Nanobody variants against a thioesterase domain-containing protein

The target was a thioesterase domain-containing protein: MQIRTHLSIQRKWVGQALEVETDHFARASLVTTDAMVVDERGLVHGGFSFGLADYAAMLAVNHPNVVLTSVRVNFVHPVKVGDILLALARVVEKKENKRKVQVEIRVADHAVLEGEFYCVILEKHVFDIVGSSEN

The starting nanobody, numbered sequentially along its chain, was: QVQLVESGGGLVQPGGSLRLSCAASGFTFNGKSFYWVRQPPGKGLEWVSGIFGLQDIPIYADSVEGRFTIIRDNDKKMVYLQMTSLKTEDTAVYYCAKGIFFISSPEPDYEGQGTQVTVSS

Structure prediction before any mutation:
């Protein structure tokens, strides 16, 4: 497993990679903690599910210049503190430098997030592109 | 070529125990994730348990947690499912599997031929 993207990401907030096959699929997990809850009942903020899903999607492409362009997601079940989130991501469409990644996050045997992540593989770092009007 | 071969199924009474075995070949075994799915009579596939990553993180379906244990043996390239306190609801064909299993479209990337577990008095 050689990870080529998101090398500086904070694993405690977005999860850890469990399995990566470049430009095919990835698996990542996040243990939810008290720092992630929105109330005294232990409901976890949806942003942490999304952060894990995006991380898994980028790992499935696994390119140093991959960037996310758009997303369609549904939050289909609440997450409670202490839940172990397991994200599964598969590259389902490839066209030139564009990728569509299907992602599902589950807790045990039920889904909590489902989505489609659209991304592009750039020729160079996005800051080298956004900083130029000639693109 | 990925090959997964299940064994160890059988007929058992409620409250009994069985250990299912999965022999894996045709790929690098260490660091890979494996899972068990089952198909009860007249129903679709259900995810049962998985063992994930180099850390061997085990995860269980709610209905089997506390009763089933997933085990990896890297030396023998085997994955086991130790089942205890079996219930009639556990009756199914059990498949060892590898790759992605989306709950929304429950088809494993790779699976064996399965092994029958029947829990009946």
């Amino acid at each position: 497993m050689q990870i080529r993207t998101h090398l500086s990401i904070q694993r405690k907030w977005v999860g850890q990679a469990l399995e990566v096959e470049t430009d095919h699929f990835a698996r990542a997990s996040l243990v939810t903690t008290d720092a992630m809850v929105v109330d005294e009942r232990g409901l976890v903020h949806g942003g942490f599910s999304f952060g894990l899903a995006d991380y898994a999607a980028m790992l499935a492409v696994n390119h140093p210049n991959v960037v996310l362009t758009s997303v369609r997601v549904n939050f289909v079940h609440p997450v409670k503190v202490g839940d172990i989130l397991l994200a599964l991501a598969r590259v389902v469409e490839k066209k030139e430098n564009k990728r569509k990644v299907q992602v599902e996050i589950r807790v045990a045997d039920h889904a909590v997030l489902e989505g489609e992540f659209y991304c592009v593989i750039l020729e160079k770092h996005v800051f080298d592109i956004v900083g130029s009007s000639e693109n | 070529q990925v090959q997964l071969v299940e064994s160890g199924g059988g007929l058992v009474q409620p409250g009994g125990s069985l250990r299912l075995s999965c022999a894996a070949s045709g790929f690098t075994f260490n660091g890979k994730s494996f899972y068990w799915v089952r198909q009860p009579p007249g129903k679709g596939l259900e995810w049962v348990s998985g063992i994930f990553g180099l850390q061997d993180i085990p995860i269980y379906a709610d209905s089997v947690e506390g009763r089933f244990t997933i085990i990896r043996d890297n030396d023998k390239k085997m994955v086991y499912l130790q089942m205890t306190s079996l219930k009639t609801e556990d009756t199914a064909v059990y498949y060892c599997a590898k790759g992605i299993f989306f709950i929304s479209s429950p088809e494993p990337d790779y699976e064996g031929q399965g092994t029958q577990v029947t829990v009946s008095s």

All structures and changes in binding described here were computed, not measured.

Round 1 tried G53→D in the binder's CDR2, and the modelled interaction got weaker. The glycine had only grazed target L18, and the variant could not be placed reliably. A charged group may have been unwelcome beside that leucine.

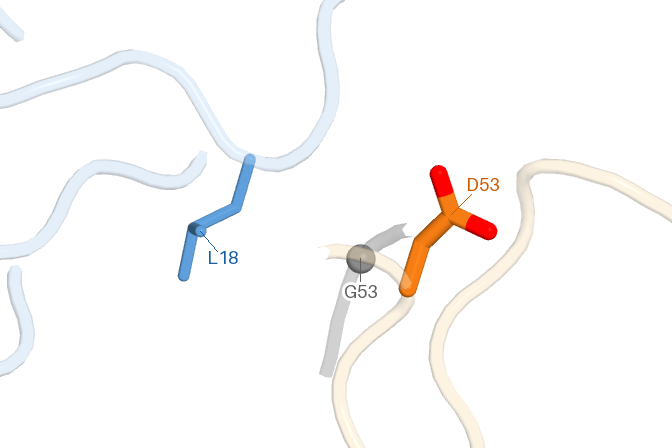
G53→D near target L18, with old side chains in gray, new ones in orange and target residues in blue. Only one of the repeated predictions is pictured each time, with dashes for its possible hydrogen bonds; the text follows the consensus of the predictions, so the two can differ.

In round 2, G53→E was predicted to impair binding severely. No dependable pose emerged, but the longer acid plausibly posed the same problem near target L18 while demanding more room.

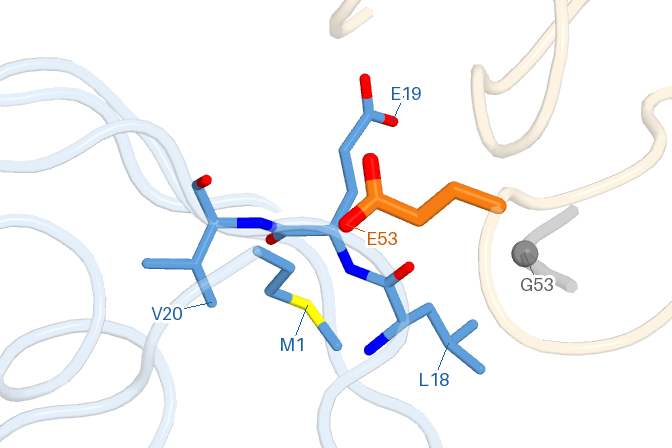
G53→E laid onto the earlier pose, with target L18, E19 and V20.

Round 3 made I103→F in CDR3, a mutation predicted to be strongly deleterious. The isoleucine had made a backbone hydrogen bond with target E104 and rested against R106, D109 and H110. A rigid ring may have fitted poorly there, though the variant's placement was too uncertain to tell.

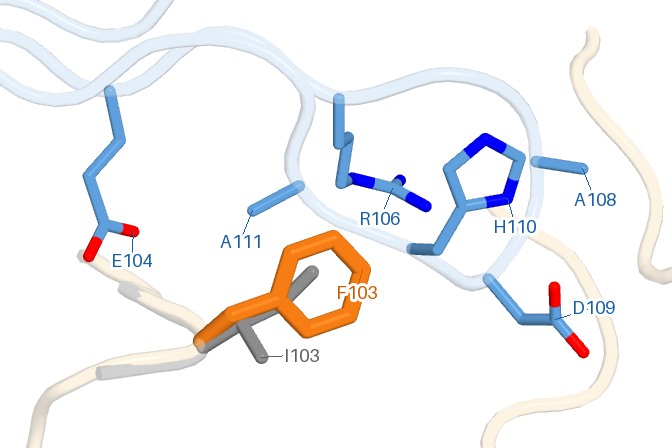
I103→F among target E104, R106, D109 and H110.

The modelled interaction weakened with I100→E in round 4. Binder I100 had lain against target F25 and R90. Glutamate could in principle pair with the arginine, but no convincing complex formed, suggesting that nonpolar contact mattered more.

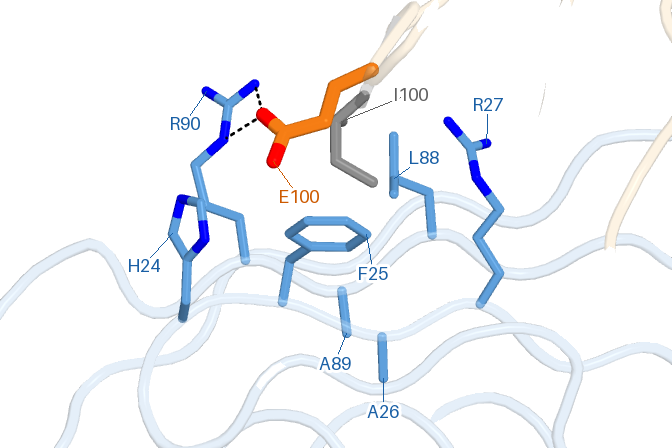
I100→E with target F25, R27 and R90.

F102→H, in round 5, was predicted to impair binding greatly. The phenylalanine had covered target L88, R90, Q102 and E104, a patch of strand residues. Histidine left the pose unresolved, perhaps because its smaller, more polar ring was a poor cover for the leucine and the aliphatic stems of its neighbours.

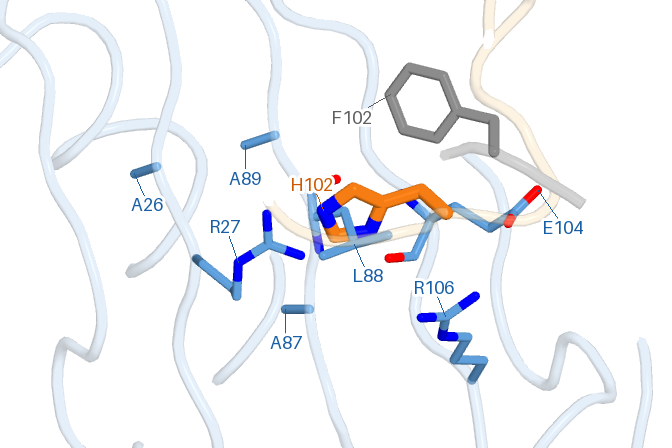
F102→H superimposed on the earlier pose, with target R27, L88, E104 and R106.

Round 6 tested I100→R, and the modelled interaction became much weaker. No trustworthy pose was found, but arginine would have brought positive charge close to target R90. With both charges disfavored, the site beside target F25 appeared to prefer a hydrophobic residue.

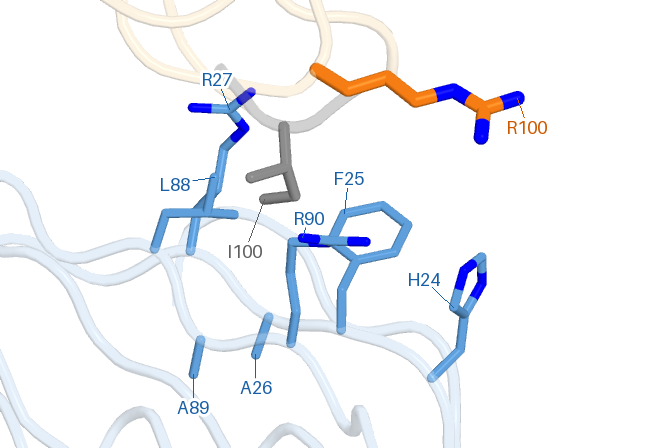
I100→R with target F25, R27 and R90.

In round 7, the CDR1 mutation K32→Y was predicted to be highly deleterious. The lysine had made only glancing contact with target E19, and the variant had no reliable placement. Losing a positive charge near an acid may have contributed, but so slight a contact did not explain the size of the effect.

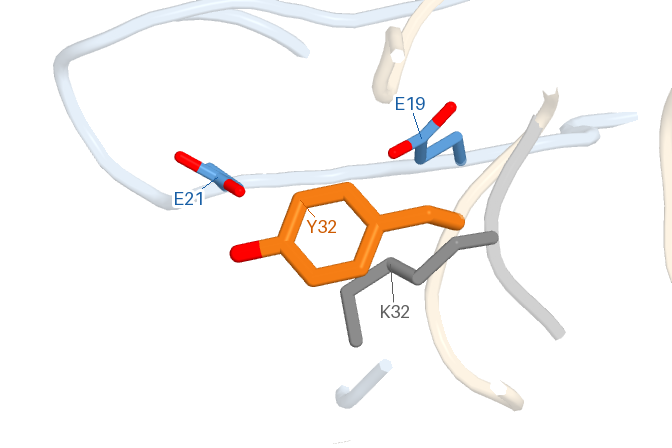
K32→Y laid onto the earlier pose, beside target E19 and E21.

Round 8 introduced I57→L in CDR2, and the modelled interaction got stronger. Isoleucine had sat against target L18, whereas leucine only brushed L18 and S29. These lighter contacts did not account for the gain, although moving the side chain's branch point may have eased the loop's fit. This variant became the running best, and L57 was carried forward.

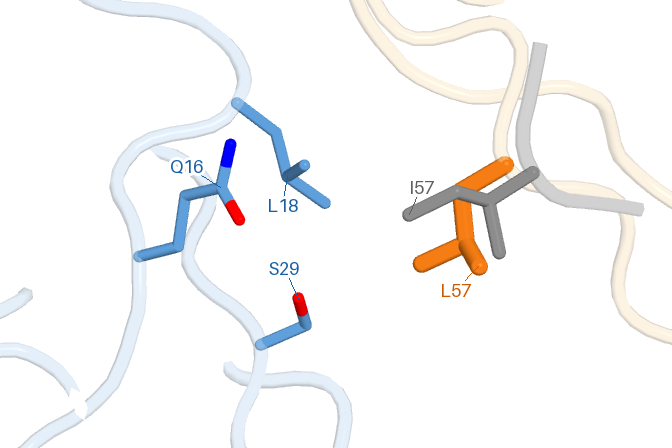
I57→L near target Q16, L18 and S29.

On that background, S33→R in round 9 was predicted to impair binding sharply. The serine had hydrogen-bonded to target E19 while tucked against R27. Arginine gave no credible pose, probably being too long for the space and repelled by target R27, whatever E19 could offer.

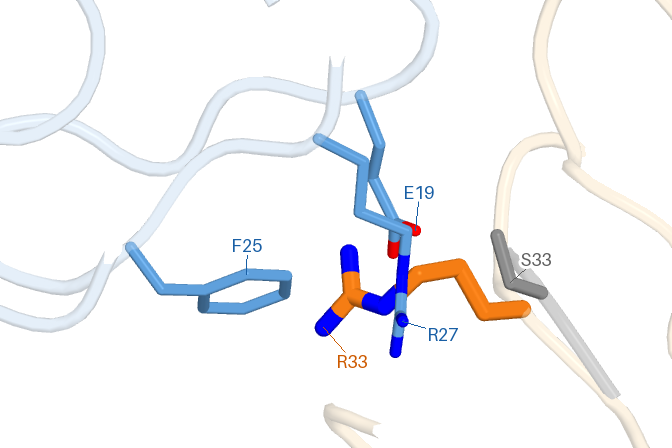
S33→R overlaid on the earlier pose, with target E19, F25 and R27.

With G53→I in round 10, the modelled interaction was far weaker than that of the running best. Like the two acids, isoleucine left the complex poorly defined, despite being a natural partner for target L18. Charge alone therefore seemed an insufficient explanation, and the position more likely needed glycine's small size or backbone freedom.

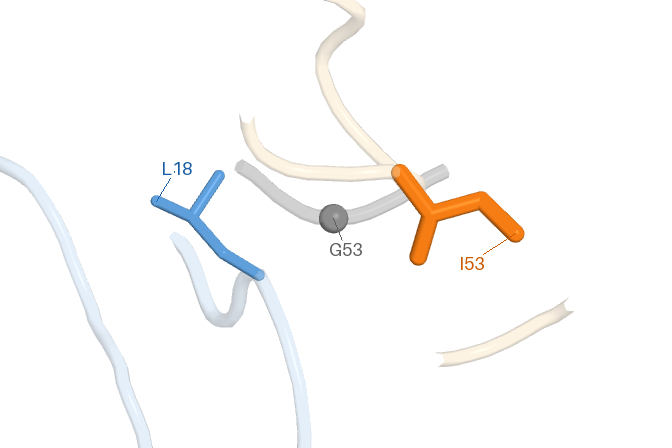
G53→I placed on the earlier pose, next to target L18.

Round 11 made F52→Y, which was predicted to improve binding greatly. The ring kept its place against target R27 and L86, and the residue now also hydrogen-bonded to target R106. Elsewhere, binder W47 regained contact with target A108. The added hydroxyl probably supplied a polar anchor at no cost in packing. The design carrying Y52 and L57 became the running best.

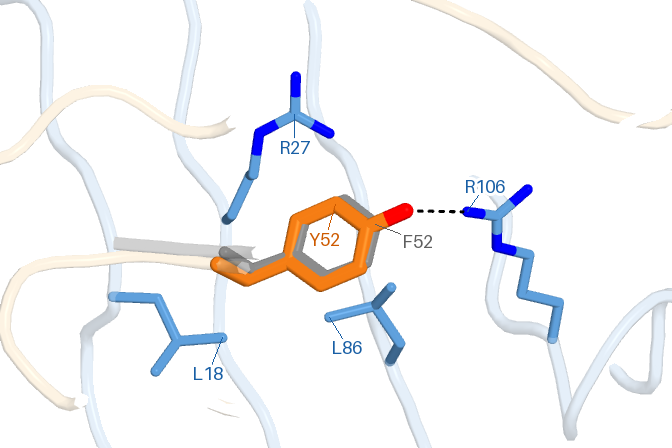
F52→Y with target L18, R27, L86 and R106.

Q55→W followed in round 12 and was predicted to be very deleterious. The glutamine had hydrogen-bonded to the backbone of target A17 and leaned on L18. The variant could not be positioned with confidence, and a bulky indole presumably could not reach the edge of that strand as the slender amide had.

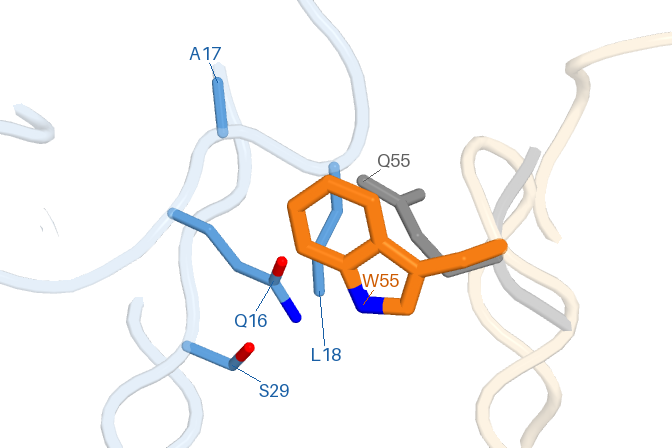
Q55→W laid onto the earlier pose, with target Q16, A17, L18 and S29.

In round 13, F102→W was predicted to be neutral. Tryptophan retained the contacts with target L88, R90, Q102 and E104 and extended to V103, while binder I100 picked up target L88. Phenylalanine apparently already covered the useful part of this patch, and it stayed in the running best.

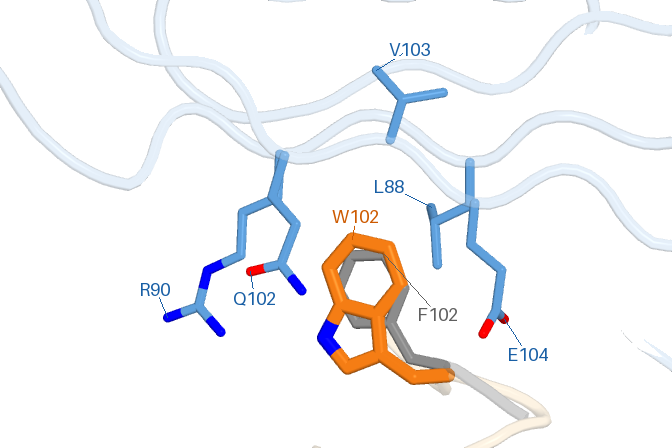
F102→W with target L88, R90, Q102, V103 and E104.

The modelled interaction was essentially unchanged by K32→R in round 14. Lysine had skimmed target E19 and E21, whereas arginine formed a salt bridge with E21. Such a pair can cost about as much in desolvation and lost flexibility as it returns, which may have happened here. The mutation was not kept.

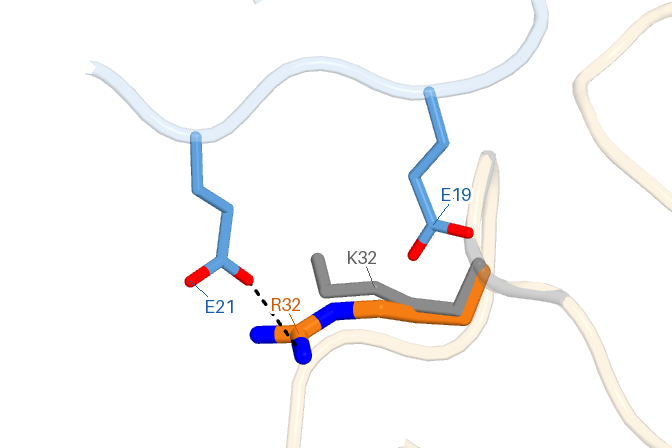
K32→R beside target E19 and E21.

Round 15 repeated I103→F, now alongside Y52 and L57, and it was predicted to impair binding. This time the pose was interpretable. Phenylalanine kept the backbone hydrogen bond to target E104 and the packing against E104, R106, D109 and A111, and added H110. Binder I59 shifted from target I84 to L86, and the binder's own D109 gained a salt bridge with target R90, but binder S104 lost a hydrogen bond to target E104. The larger ring may have displaced the loop enough to outweigh the new contacts.

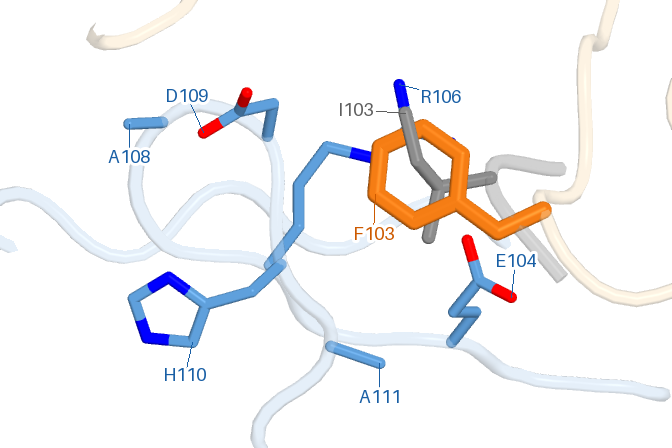
I103→F with target E104, R106, D109, H110 and A111.

F101→E made the modelled interaction weaker in round 16. The phenylalanine had been in only marginal contact with target L88 and R106. Glutamate formed a salt bridge with target R27 and a backbone hydrogen bond with R106, and binder I103 reached target H110. The contacts alone did not explain the loss, though partly burying a carboxylate may have cost more than these bonds repaid.

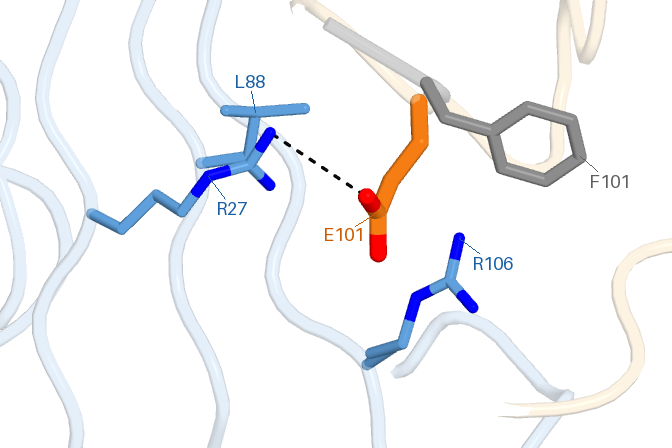
F101→E among target R27, L88 and R106.

Round 17 tried F102→D, which was predicted to be severely deleterious. Where the ring had spanned target L88, R90, Q102 and E104, aspartate held no persistent contact. Binder S33 also lost its packing against target R27, as did binder Q55 against target L18, while binder I59 traded target I84 for L86. The large aromatic side chain thus seemed to help seat the other loops too.

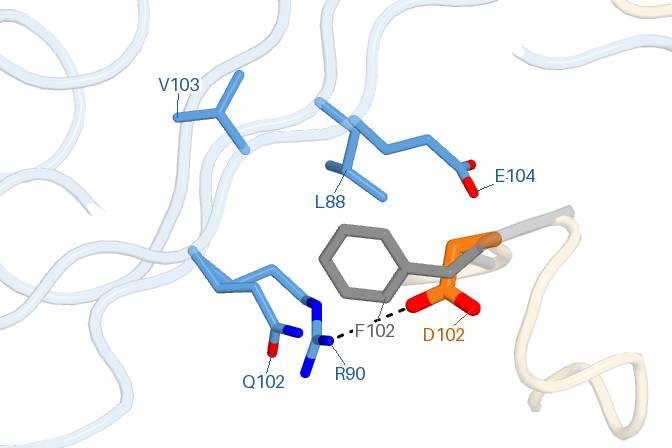
F102→D with target L88, R90, Q102 and E104.

The best design overall came from round 11, combined I57→L with F52→Y, and had a confidently modelled interface predicted to bind much more strongly than the start: QVQLVESGGGLVQPGGSLRLSCAASGFTFNGKSFYWVRQPPGKGLEWVSGIYGLQDLPIYADSVEGRFTIIRDNDKKMVYLQMTSLKTEDTAVYYCAKGIFFISSPEPDYEGQGTQVTVSS

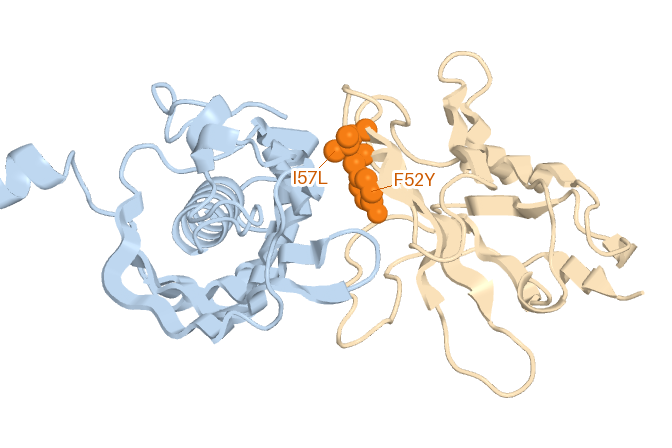
The whole final complex, with the target in pale blue, the binder in pale orange and the side chains that differ from the start as orange spheres.

For this largely β-strand surface, the predictions favored hydrophobic packing secured by hydrogen bonds. In CDR3, that meant isoleucine at 100 against target F25 and R90, a large aromatic at 102 (phenylalanine or tryptophan) over target L88 and its neighbours, and isoleucine rather than phenylalanine at 103. Binder I103 and S104 tied the loop to target E104, and binder G99 made a backbone hydrogen bond with target R27.

In the other loops, they favored a small serine at 33 bonding to target E19 and R27, tyrosine at 52 reaching target R106, glycine at 53, glutamine at 55 for the backbone of target A17, and leucine at 57 beside target L18. Lysine and arginine served about equally at 32. From the framework, W47 lay against target R106, A108 and D109, though its importance was not tested.

The predictions disfavored bulky replacements at binder positions 33 and 55, tyrosine at 32, every side chain tried at 53, and charged or polar replacements at 100 to 102. Although the target surface was rich in charges, extra salt bridges did not by themselves strengthen the modelled interaction, and the largest predicted gain came from adding a hydrogen bond while preserving the existing packing.